The target is acylphosphatase from Hydra vulgaris.

Target sequence: MASPGYNVTVFFEVFGKVQNVFFRKYTQKNARILGLTGWVMNTKENTVVGVIQGNEESVNKMKQWLTNEGSPKSKIEKCLFREEIASSFNTFDIRK

Starting binder: DSIEIKGKFVVFRFKTADGRVYELAVNPKSEKGLRSGIEIVRYYEKNVSLSEETRRFLKRVIRFLKRRLKELRKR

Structure prediction before any mutation:
Amino acid sequence: MASPGYNVTVFFEVFGKVQNVFFRKYTQKNARILGLTGWVMNTKENTVVGVIQGNEESVNKMKQWLTNEGSPKSKIEKCLFREEIASSFNTFDIRK
Amino acid sequence: DSIEIKGKFVVFRFKTADGRVYELAVNPKSEKGLRSGIEIVRYYEKNVSLSEETRRFLKRVIRFLKRRLKELRKR
Repeated sequence: MASPGYNVTVFFEVFGKVQNVFFRKYTQKNARILGLTGWVMNTKENTVVGVIQGNEESVNKMKQWLTNEGSPKSKIEKCLFREEIASSFNTFDIRK
Repeated sequence: DSIEIKGKFVVFRFKTADGRVYELAVNPKSEKGLRSGIEIVRYYEKNVSLSEETRRFLKRVIRFLKRRLKELRKR
């Protein structure tokens, strides 16, 4: 039986053709479907960064989406993920 | 410390001395992705406190990415 209340927090950065392809919108949609909280934004370095927070299974599914799928017009070249300790988030928002 | 293939990407996972877990997924069919991957792994090898085992692992990752880059250029 799985332990209730586990939250994993992961920072991500996605590299490639990931801006101006609706990446943030699809990220928000998928995160919300998976019950994840956090945020996503574009950077000045032409990447997309954010934080996903939730149960381990949902976080792993989101990492797979961010890496292997992305938005329809995106072309993902690499992703960096880093586990973090962070405050709880209540929503999943697009920043800036 | 691991190297895995997950879908279309090669995934490198390692832990730093402070216990923080990193995961780097690189598209092995992208020359830009491979070069960028080598650069970021070198950054962590040089600038982050690592066990000797993990440092050796990151050196292996660099060799793997360089070999993959050579293979891509021969197509």

No measurements lie behind this account; every structure and outcome is predicted.

If the starting binder, our first template, acquires F9T and G33H, which way does binding move? Sharply downward, the prediction says. Binder Phe9, on the second strand, rests against target Thr67, Ile76 and Glu77, while Gly33, in the binder's first helix, only grazes Glu77. The variant has no reliable docked position. Threonine may cover too little surface, or histidine may crowd the helix; this round cannot say which.

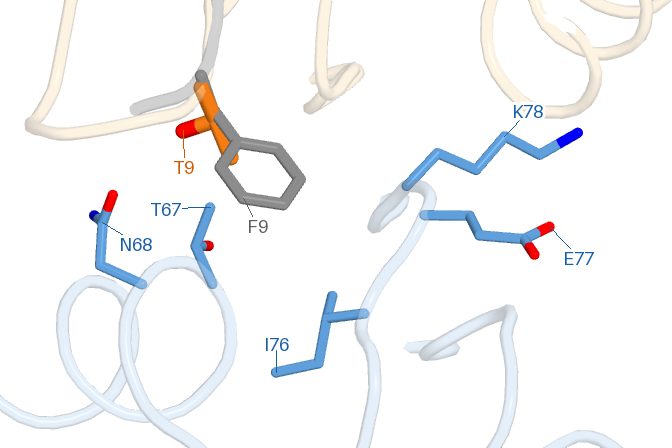
F9T is overlaid on the earlier design's pose near target Thr67, Ile76 and Glu77, with the old side chain gray, the new one orange and target residues blue. These views use one predicted model apiece and draw its polar contacts as dashes; the description keeps to bonds found in a majority of the models.

Imagine a binder that differs from the template only by Y22M and L24E. How does its affinity compare? Predicted affinity is lower. Both changes lie on the binder's third strand, which pairs with a target strand. Met22 leans on target Arg82 as tyrosine did. Glu24 forms a salt bridge with target Lys78 but gives up leucine's contact with target Leu80, and binder Lys8 and Ser36 lose backbone hydrogen bonds. An exposed charge pair may be poor payment for hydrophobic packing.

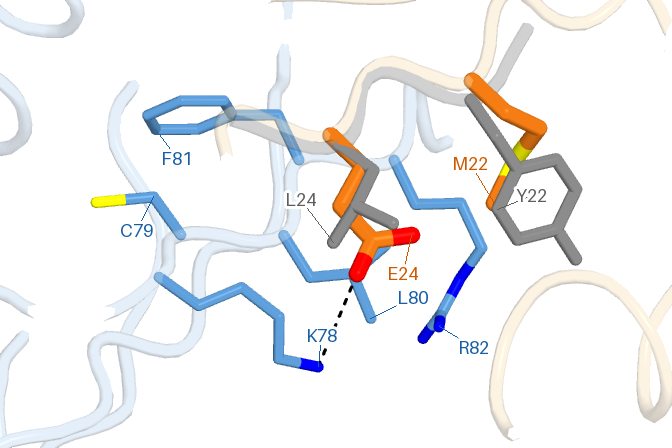
L24E and Y22M are shown with target Lys78, Leu80 and Arg82.

Do F9W and V21I damage the interface? Yes, predicted binding suffers badly. In the template, binder Phe9 lies across target Thr67, Ile76 and Glu77, and Val21 pairs its backbone with target Glu83. The variant cannot be placed on the target with confidence. Isoleucine is a small step from valine, so the bulky tryptophan is the likelier cause, though it is not tested alone.

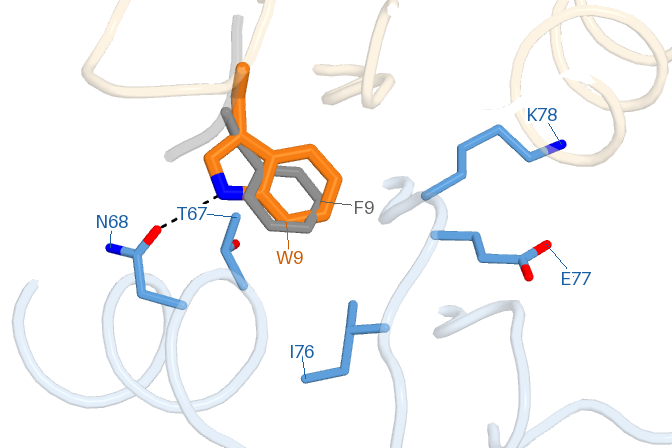
F9W is shown beside target Thr67, Ile76 and Glu77.

Do E23Q and G33A bring about stronger binding? Yes, stronger binding is predicted. Binder Gln23 keeps its backbone pairing and packing with target Phe81 but loses glutamate's salt bridge to target Lys63, and binder Ser36 loses a backbone hydrogen bond. Ala33 settles against target Glu77, which glycine hardly reached. Alanine also favors a helix more than glycine does, which may outweigh the losses. This pair becomes the new template.

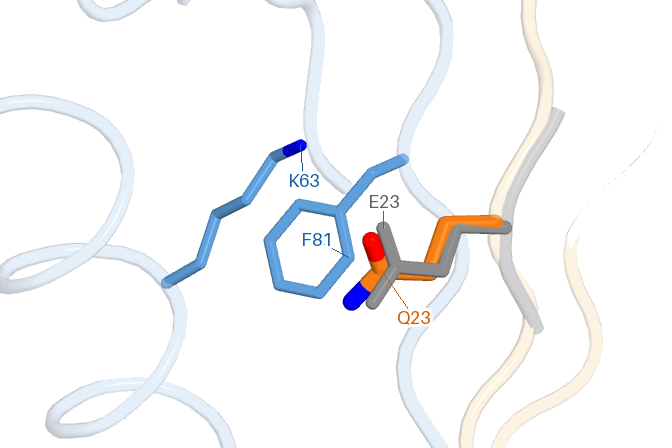
E23Q is shown with target Lys63 and Phe81.

Suppose the template takes on I3L and V26I. Where does binding go? Probably nowhere; the prediction stays flat. Binder position 3, on the first strand, has no lasting target contact either way. Val26 only brushes target Glu77 and Lys78, whereas the longer isoleucine rests on Lys78. That extra contact brings no evident benefit, and the template stands.

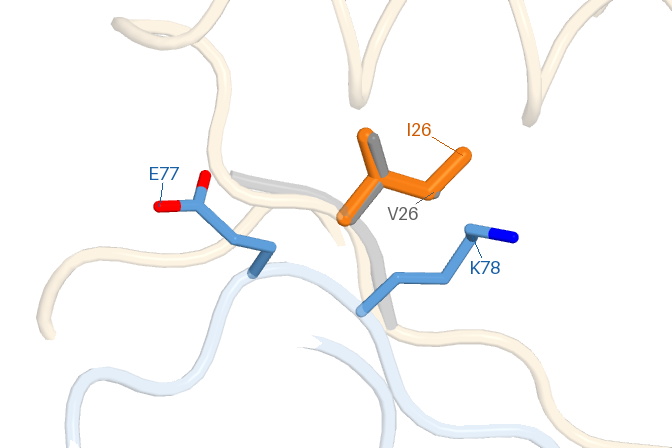
V26I is shown near target Glu77 and Lys78.

Picture the template with V26I and K74A. How does its affinity compare? It is expected to be roughly unchanged. Binder Ile26 again reaches target Lys78, while position 74, on the binder's second helix, stays clear of the target as lysine or alanine. With two different remote partners giving the same result, V26I looks neutral. Neither change is kept.

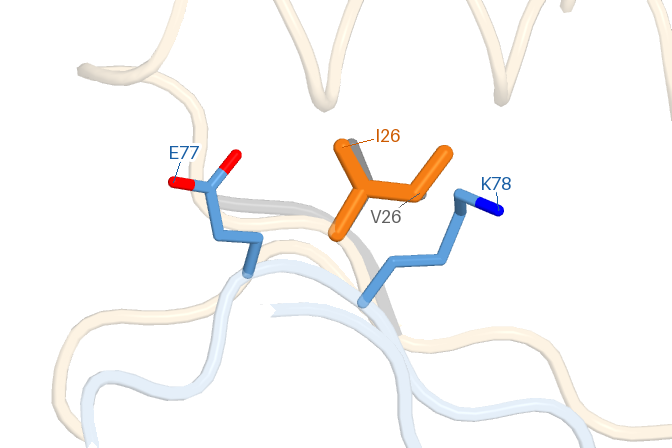
V26I is shown alongside target Glu77 and Lys78.

Do R20D and V21K harm the interface? Yes, binding likely suffers. Binder Arg20 lies against target Arg82, despite their like charges. Aspartate removes that repulsion but also the packing, and is left just skimming the acidic target Glu83. Binder Lys21 keeps valine's backbone pairing and contact with Glu83. The long arginine may contribute more through contact than it costs in charge.

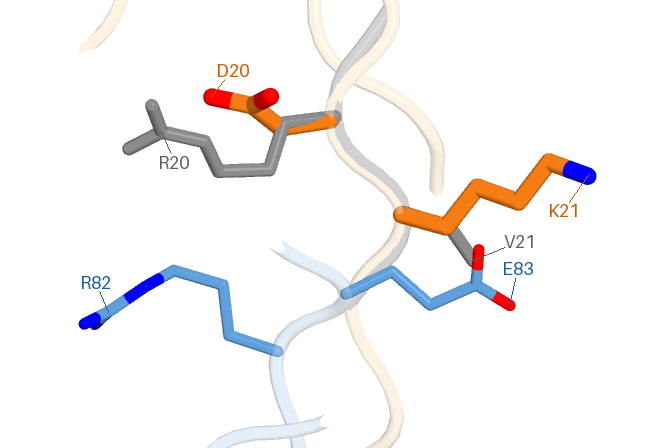
V21K and R20D are shown with target Arg82 and Glu83.

Do Q23M and A25S tighten binding? No, it is predicted to weaken greatly. Binder Met23 holds target Phe81 as glutamine did. Ser25 keeps alanine's backbone pairing with target Cys79 and adds a hydrogen bond to that backbone, while binder Ile40 picks up target Phe15. These contacts do not explain the drop. One possibility is that burying a hydroxyl between the paired strands is costly.

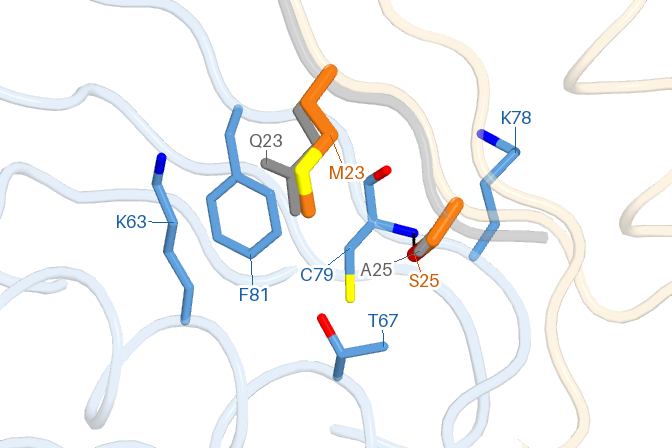
Q23M and A25S are shown with target Lys63, Cys79 and Phe81.

With V21A and Y22N in the template, which direction does binding take? Upward, most likely. Binder Ala21 keeps the strand pairing with target Glu83 and trades valine's packing for a further hydrogen bond from its backbone. Asn22 still touches target Arg82, though binder Leu24 lets go of target Leu80. Binder Arg20 leaves Arg82, lies against target Glu83 and Ile85, and forms a salt bridge with target Glu84. The smaller side chains may let it reach this friendlier acidic setting. Both changes join the template.

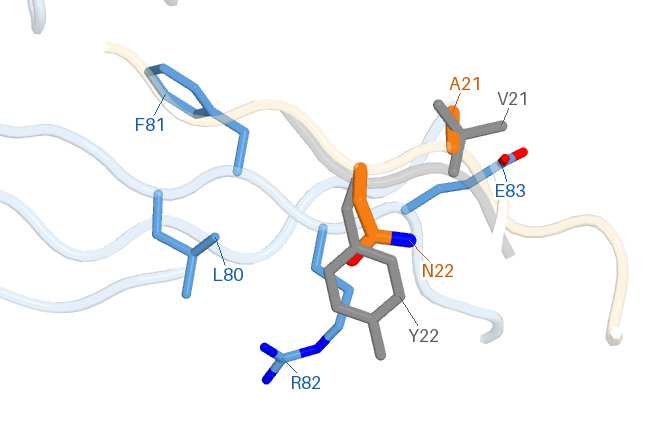
V21A and Y22N are shown with target Arg82 and Glu83.

Consider a version that adds only E31I and I40Q. How does its affinity compare? Modelled affinity is higher. Both sit in the binder's first helix, where position 31 makes no regular target contact before or after. Ile40 leans on target Lys78, whereas Gln40 leans on target Leu80. Binder Leu24 regains Leu80, the backbones of binder Lys6 and Lys8 bond to target Asn68, and binder Val26 eases off Lys78. The binder seems to seat itself better, and both changes are carried forward.

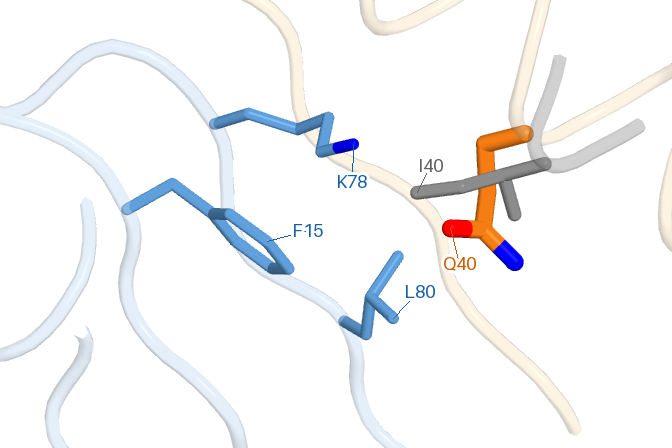
I40Q is shown with target Phe15, Lys78 and Leu80.

Do N22Y and V26I hurt the interface? Yes, predicted binding falls. Binder Tyr22 contacts target Arg82 as asparagine did, and Ile26 reaches target Lys78. But binder Arg20 swings from target Glu83 back to the like-charged Arg82, and binder Lys6 and Ala21 each lose a hydrogen bond. Since V26I looked neutral earlier, tyrosine is the main suspect.

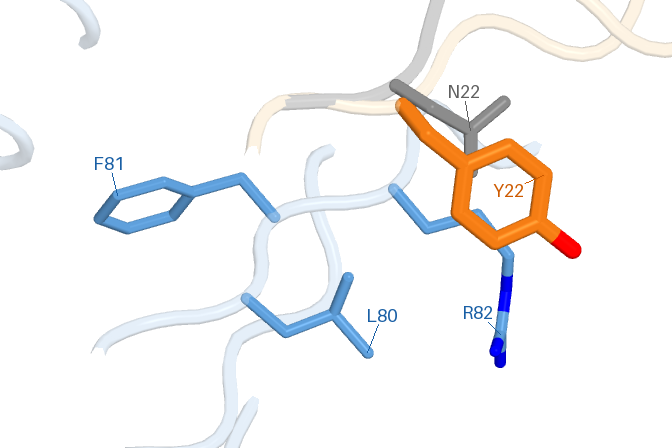
N22Y is shown near target Leu80, Phe81 and Arg82.

Do G7K and N22Y give stronger binding? No, binding is expected to weaken. Binder Lys7 rests on target Asn68, which glycine only skimmed, yet its neighbors Lys6 and Lys8 lose their backbone bonds to that residue. Glycine may allow a loop shape that lysine resists. Binder Tyr22 still meets target Arg82, and binder Arg20 again loses target Glu83, adding to the case against tyrosine.

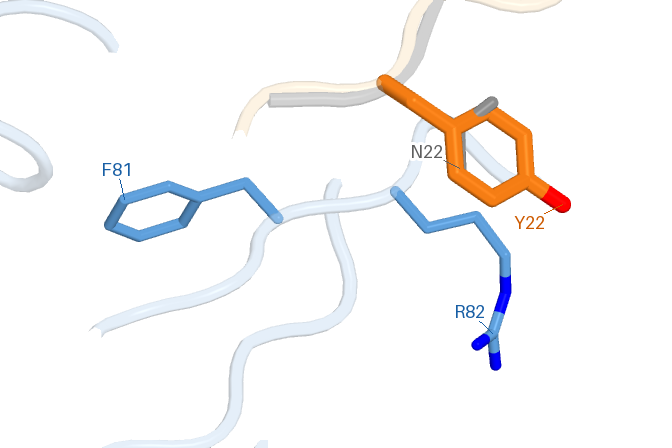
N22Y is shown beside target Phe81 and Arg82.

If the template acquires F9M and A21G, which way does binding move? It is predicted to stay about level. Binder Phe9 touches target Thr67, Asn68, Ile76 and Glu77; methionine keeps only Thr67. Binder Gly21 preserves alanine's backbone bonds to target Glu83. Elsewhere, binder Gln23 bonds to target Lys63 and binder Leu24 loses target Leu80. A flexible hydrophobic chain apparently suffices at position 9, but the template stays.

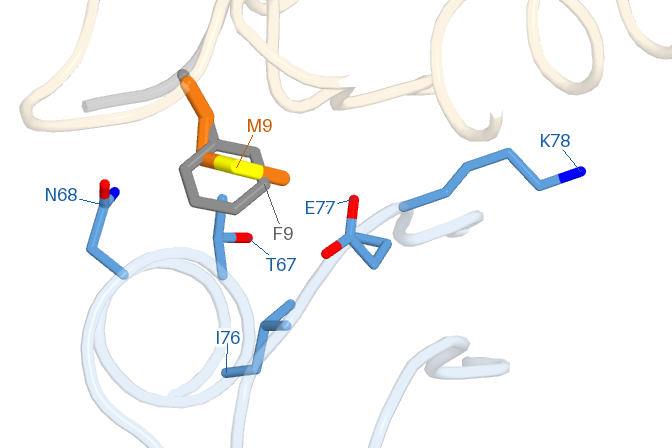
F9M is shown with target Thr67, Asn68, Ile76 and Glu77.

Imagine the template altered only by K8E and Q40I. How does its affinity compare? The computed affinity is lower. Binder Glu8 loses lysine's backbone bond to target Asn68, and binder Lys6 loses its own. Binder Ile40 returns from target Leu80 to Lys78, while binder Leu24 loses Leu80 and Ser36 loses a backbone bond to Lys78. Much of the seating gained alongside Gln40 is undone, though the charge reversal could share the blame.

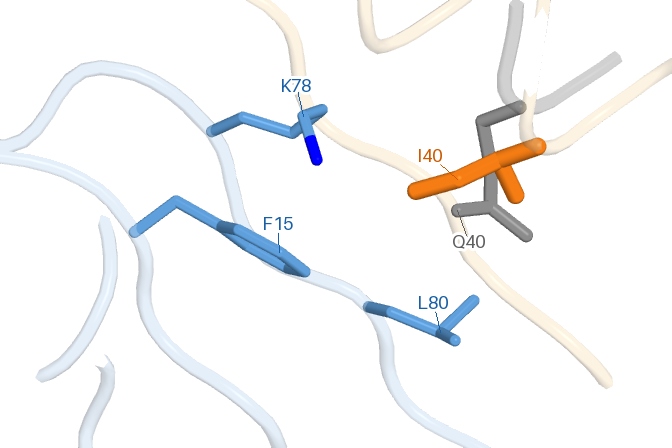
Q40I is shown among target Phe15, Lys78 and Leu80.

Do L24Y and S30N damage the interface? Yes, and the predicted loss is large. Binder Leu24 spans target Lys78 and Leu80, but tyrosine touches only Leu80. In the adjoining binder loop, Asn30 merely rests on target Glu77, where serine made a hydrogen bond. Binder Lys6 and Lys8 also release target Asn68. The ring may fit poorly enough to shift the binder, although the lost serine bond could matter too.

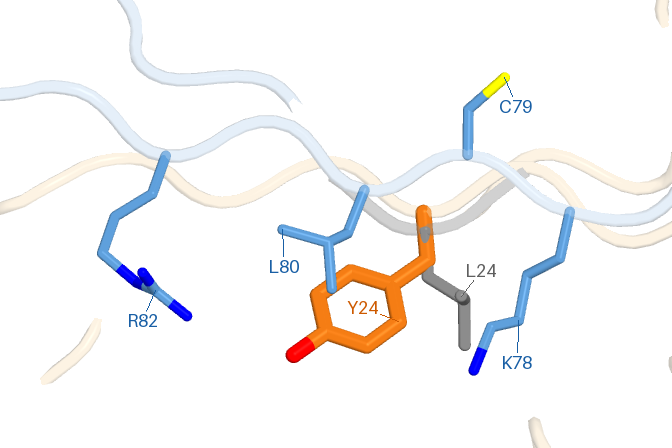
L24Y is shown with target Lys78, Leu80 and Arg82.

Do R20A and S36Y strengthen binding? No, modelled binding is far weaker. Binder Ala20 scarcely reaches target Glu83, where arginine packed. In the binder's helix, Tyr36 spreads over target Phe15, Glu77 and Lys78 and keeps the backbone bond to Lys78, but lacks serine's side-chain bond. Binder Lys6 and Ala21 lose hydrogen bonds, and binder Leu24 loses target Leu80. The ring may act as a wedge, compounding the loss of arginine.

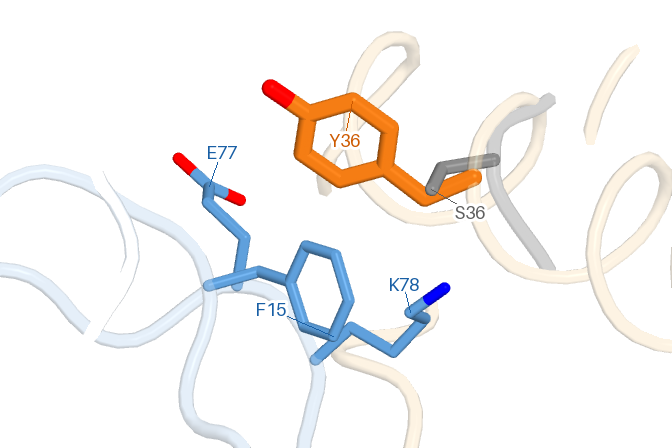
S36Y is shown with target Phe15, Glu77 and Lys78.

Suppose the template gains K6F and L24F. Where does binding go? Steeply downward, by prediction. Binder Phe6 retains the backbone bond to target Asn68 and adds packing against it and target Gln64. Binder Phe24, like tyrosine, keeps target Leu80 but loses Lys78, even as binder Val26 and Gln40 engage that lysine. A second large drop with a ring at position 24 suggests that leucine's shape matters.

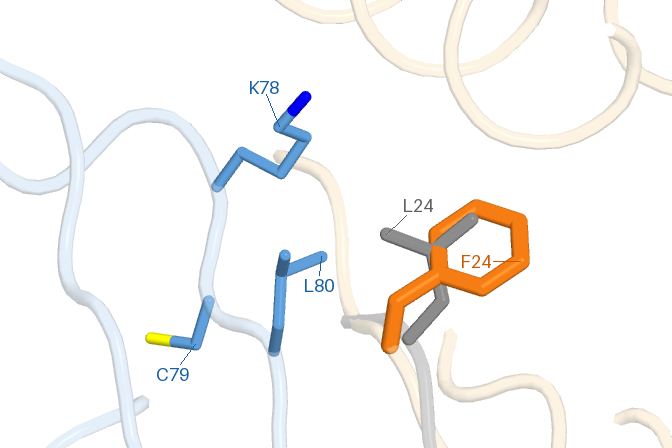
L24F is shown near target Lys78, Cys79 and Leu80.

Picture a binder differing only by A21N and A25V. How does its affinity compare? Lower affinity is expected. Binder Asn21 adds a side-chain hydrogen bond to target Glu83. Binder Val25 keeps the pairing with target Cys79 and presses on it and on target Thr67 and Phe81. However, binder Lys6 and Lys8 lose target Asn68, and binder Phe9 loses target Glu77. Valine may be too large here, levering the nearby loop away.

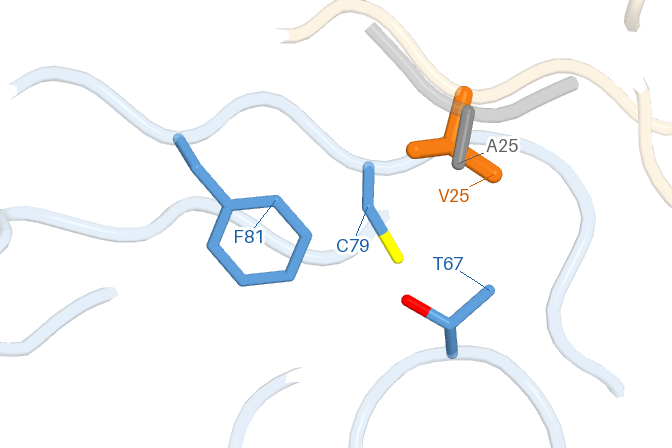
A25V is shown with target Thr67, Cys79 and Phe81.

The best design overall is the template from round ten, carrying V21A, Y22N, E23Q, E31I, G33A and I40Q. It has a confidently modelled interface and is predicted to bind far better than the starting binder.

Final binder: DSIEIKGKFVVFRFKTADGRANQLAVNPKSIKALRSGIEQVRYYEKNVSLSEETRRFLKRVIRFLKRRLKELRKR

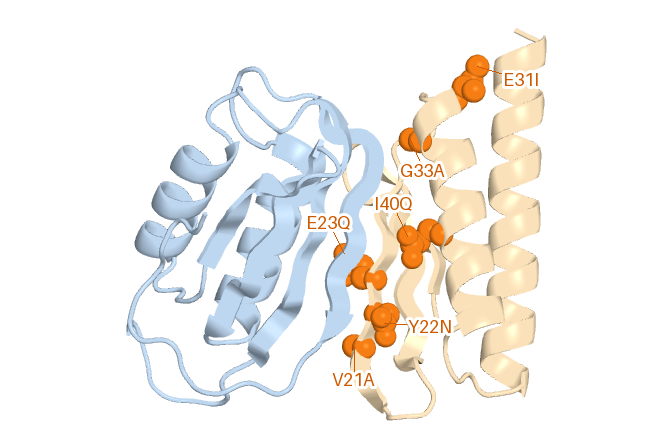
The whole final complex shows the target in pale blue and the binder in pale orange, with side chains that differ from the start as orange spheres.

The predictions favor a binder that lays a strand along the target's edge, with binder residues 21, 23, 25 and 27 pairing their backbones with target Glu83, Phe81, Cys79 and Glu77. Along that binder strand, they prefer alanine or glycine at 21, asparagine over tyrosine at 22, glutamine at 23 and alanine at 25. Leucine at 24 bridges target Lys78 and Leu80, and arginine at 20 reaches target Glu83.

Around the strand, the favored binder has phenylalanine or methionine at 9 against target Thr67, and a glycine-containing loop whose backbone bonds to target Asn68. Binder Ser30 and Ala33 meet target Glu77, Ser36 bonds to target Lys78, and Gln40 covers target Leu80.

The predictions discourage rings or glutamate at binder position 24, threonine or tryptophan at 9, serine or valine at 25, tyrosine at 36 and shortening Arg20. Because changes come in pairs, each preference is an inference. Still, added bulk or an extra polar bond repeatedly fails to improve predicted binding when the surrounding contacts slip.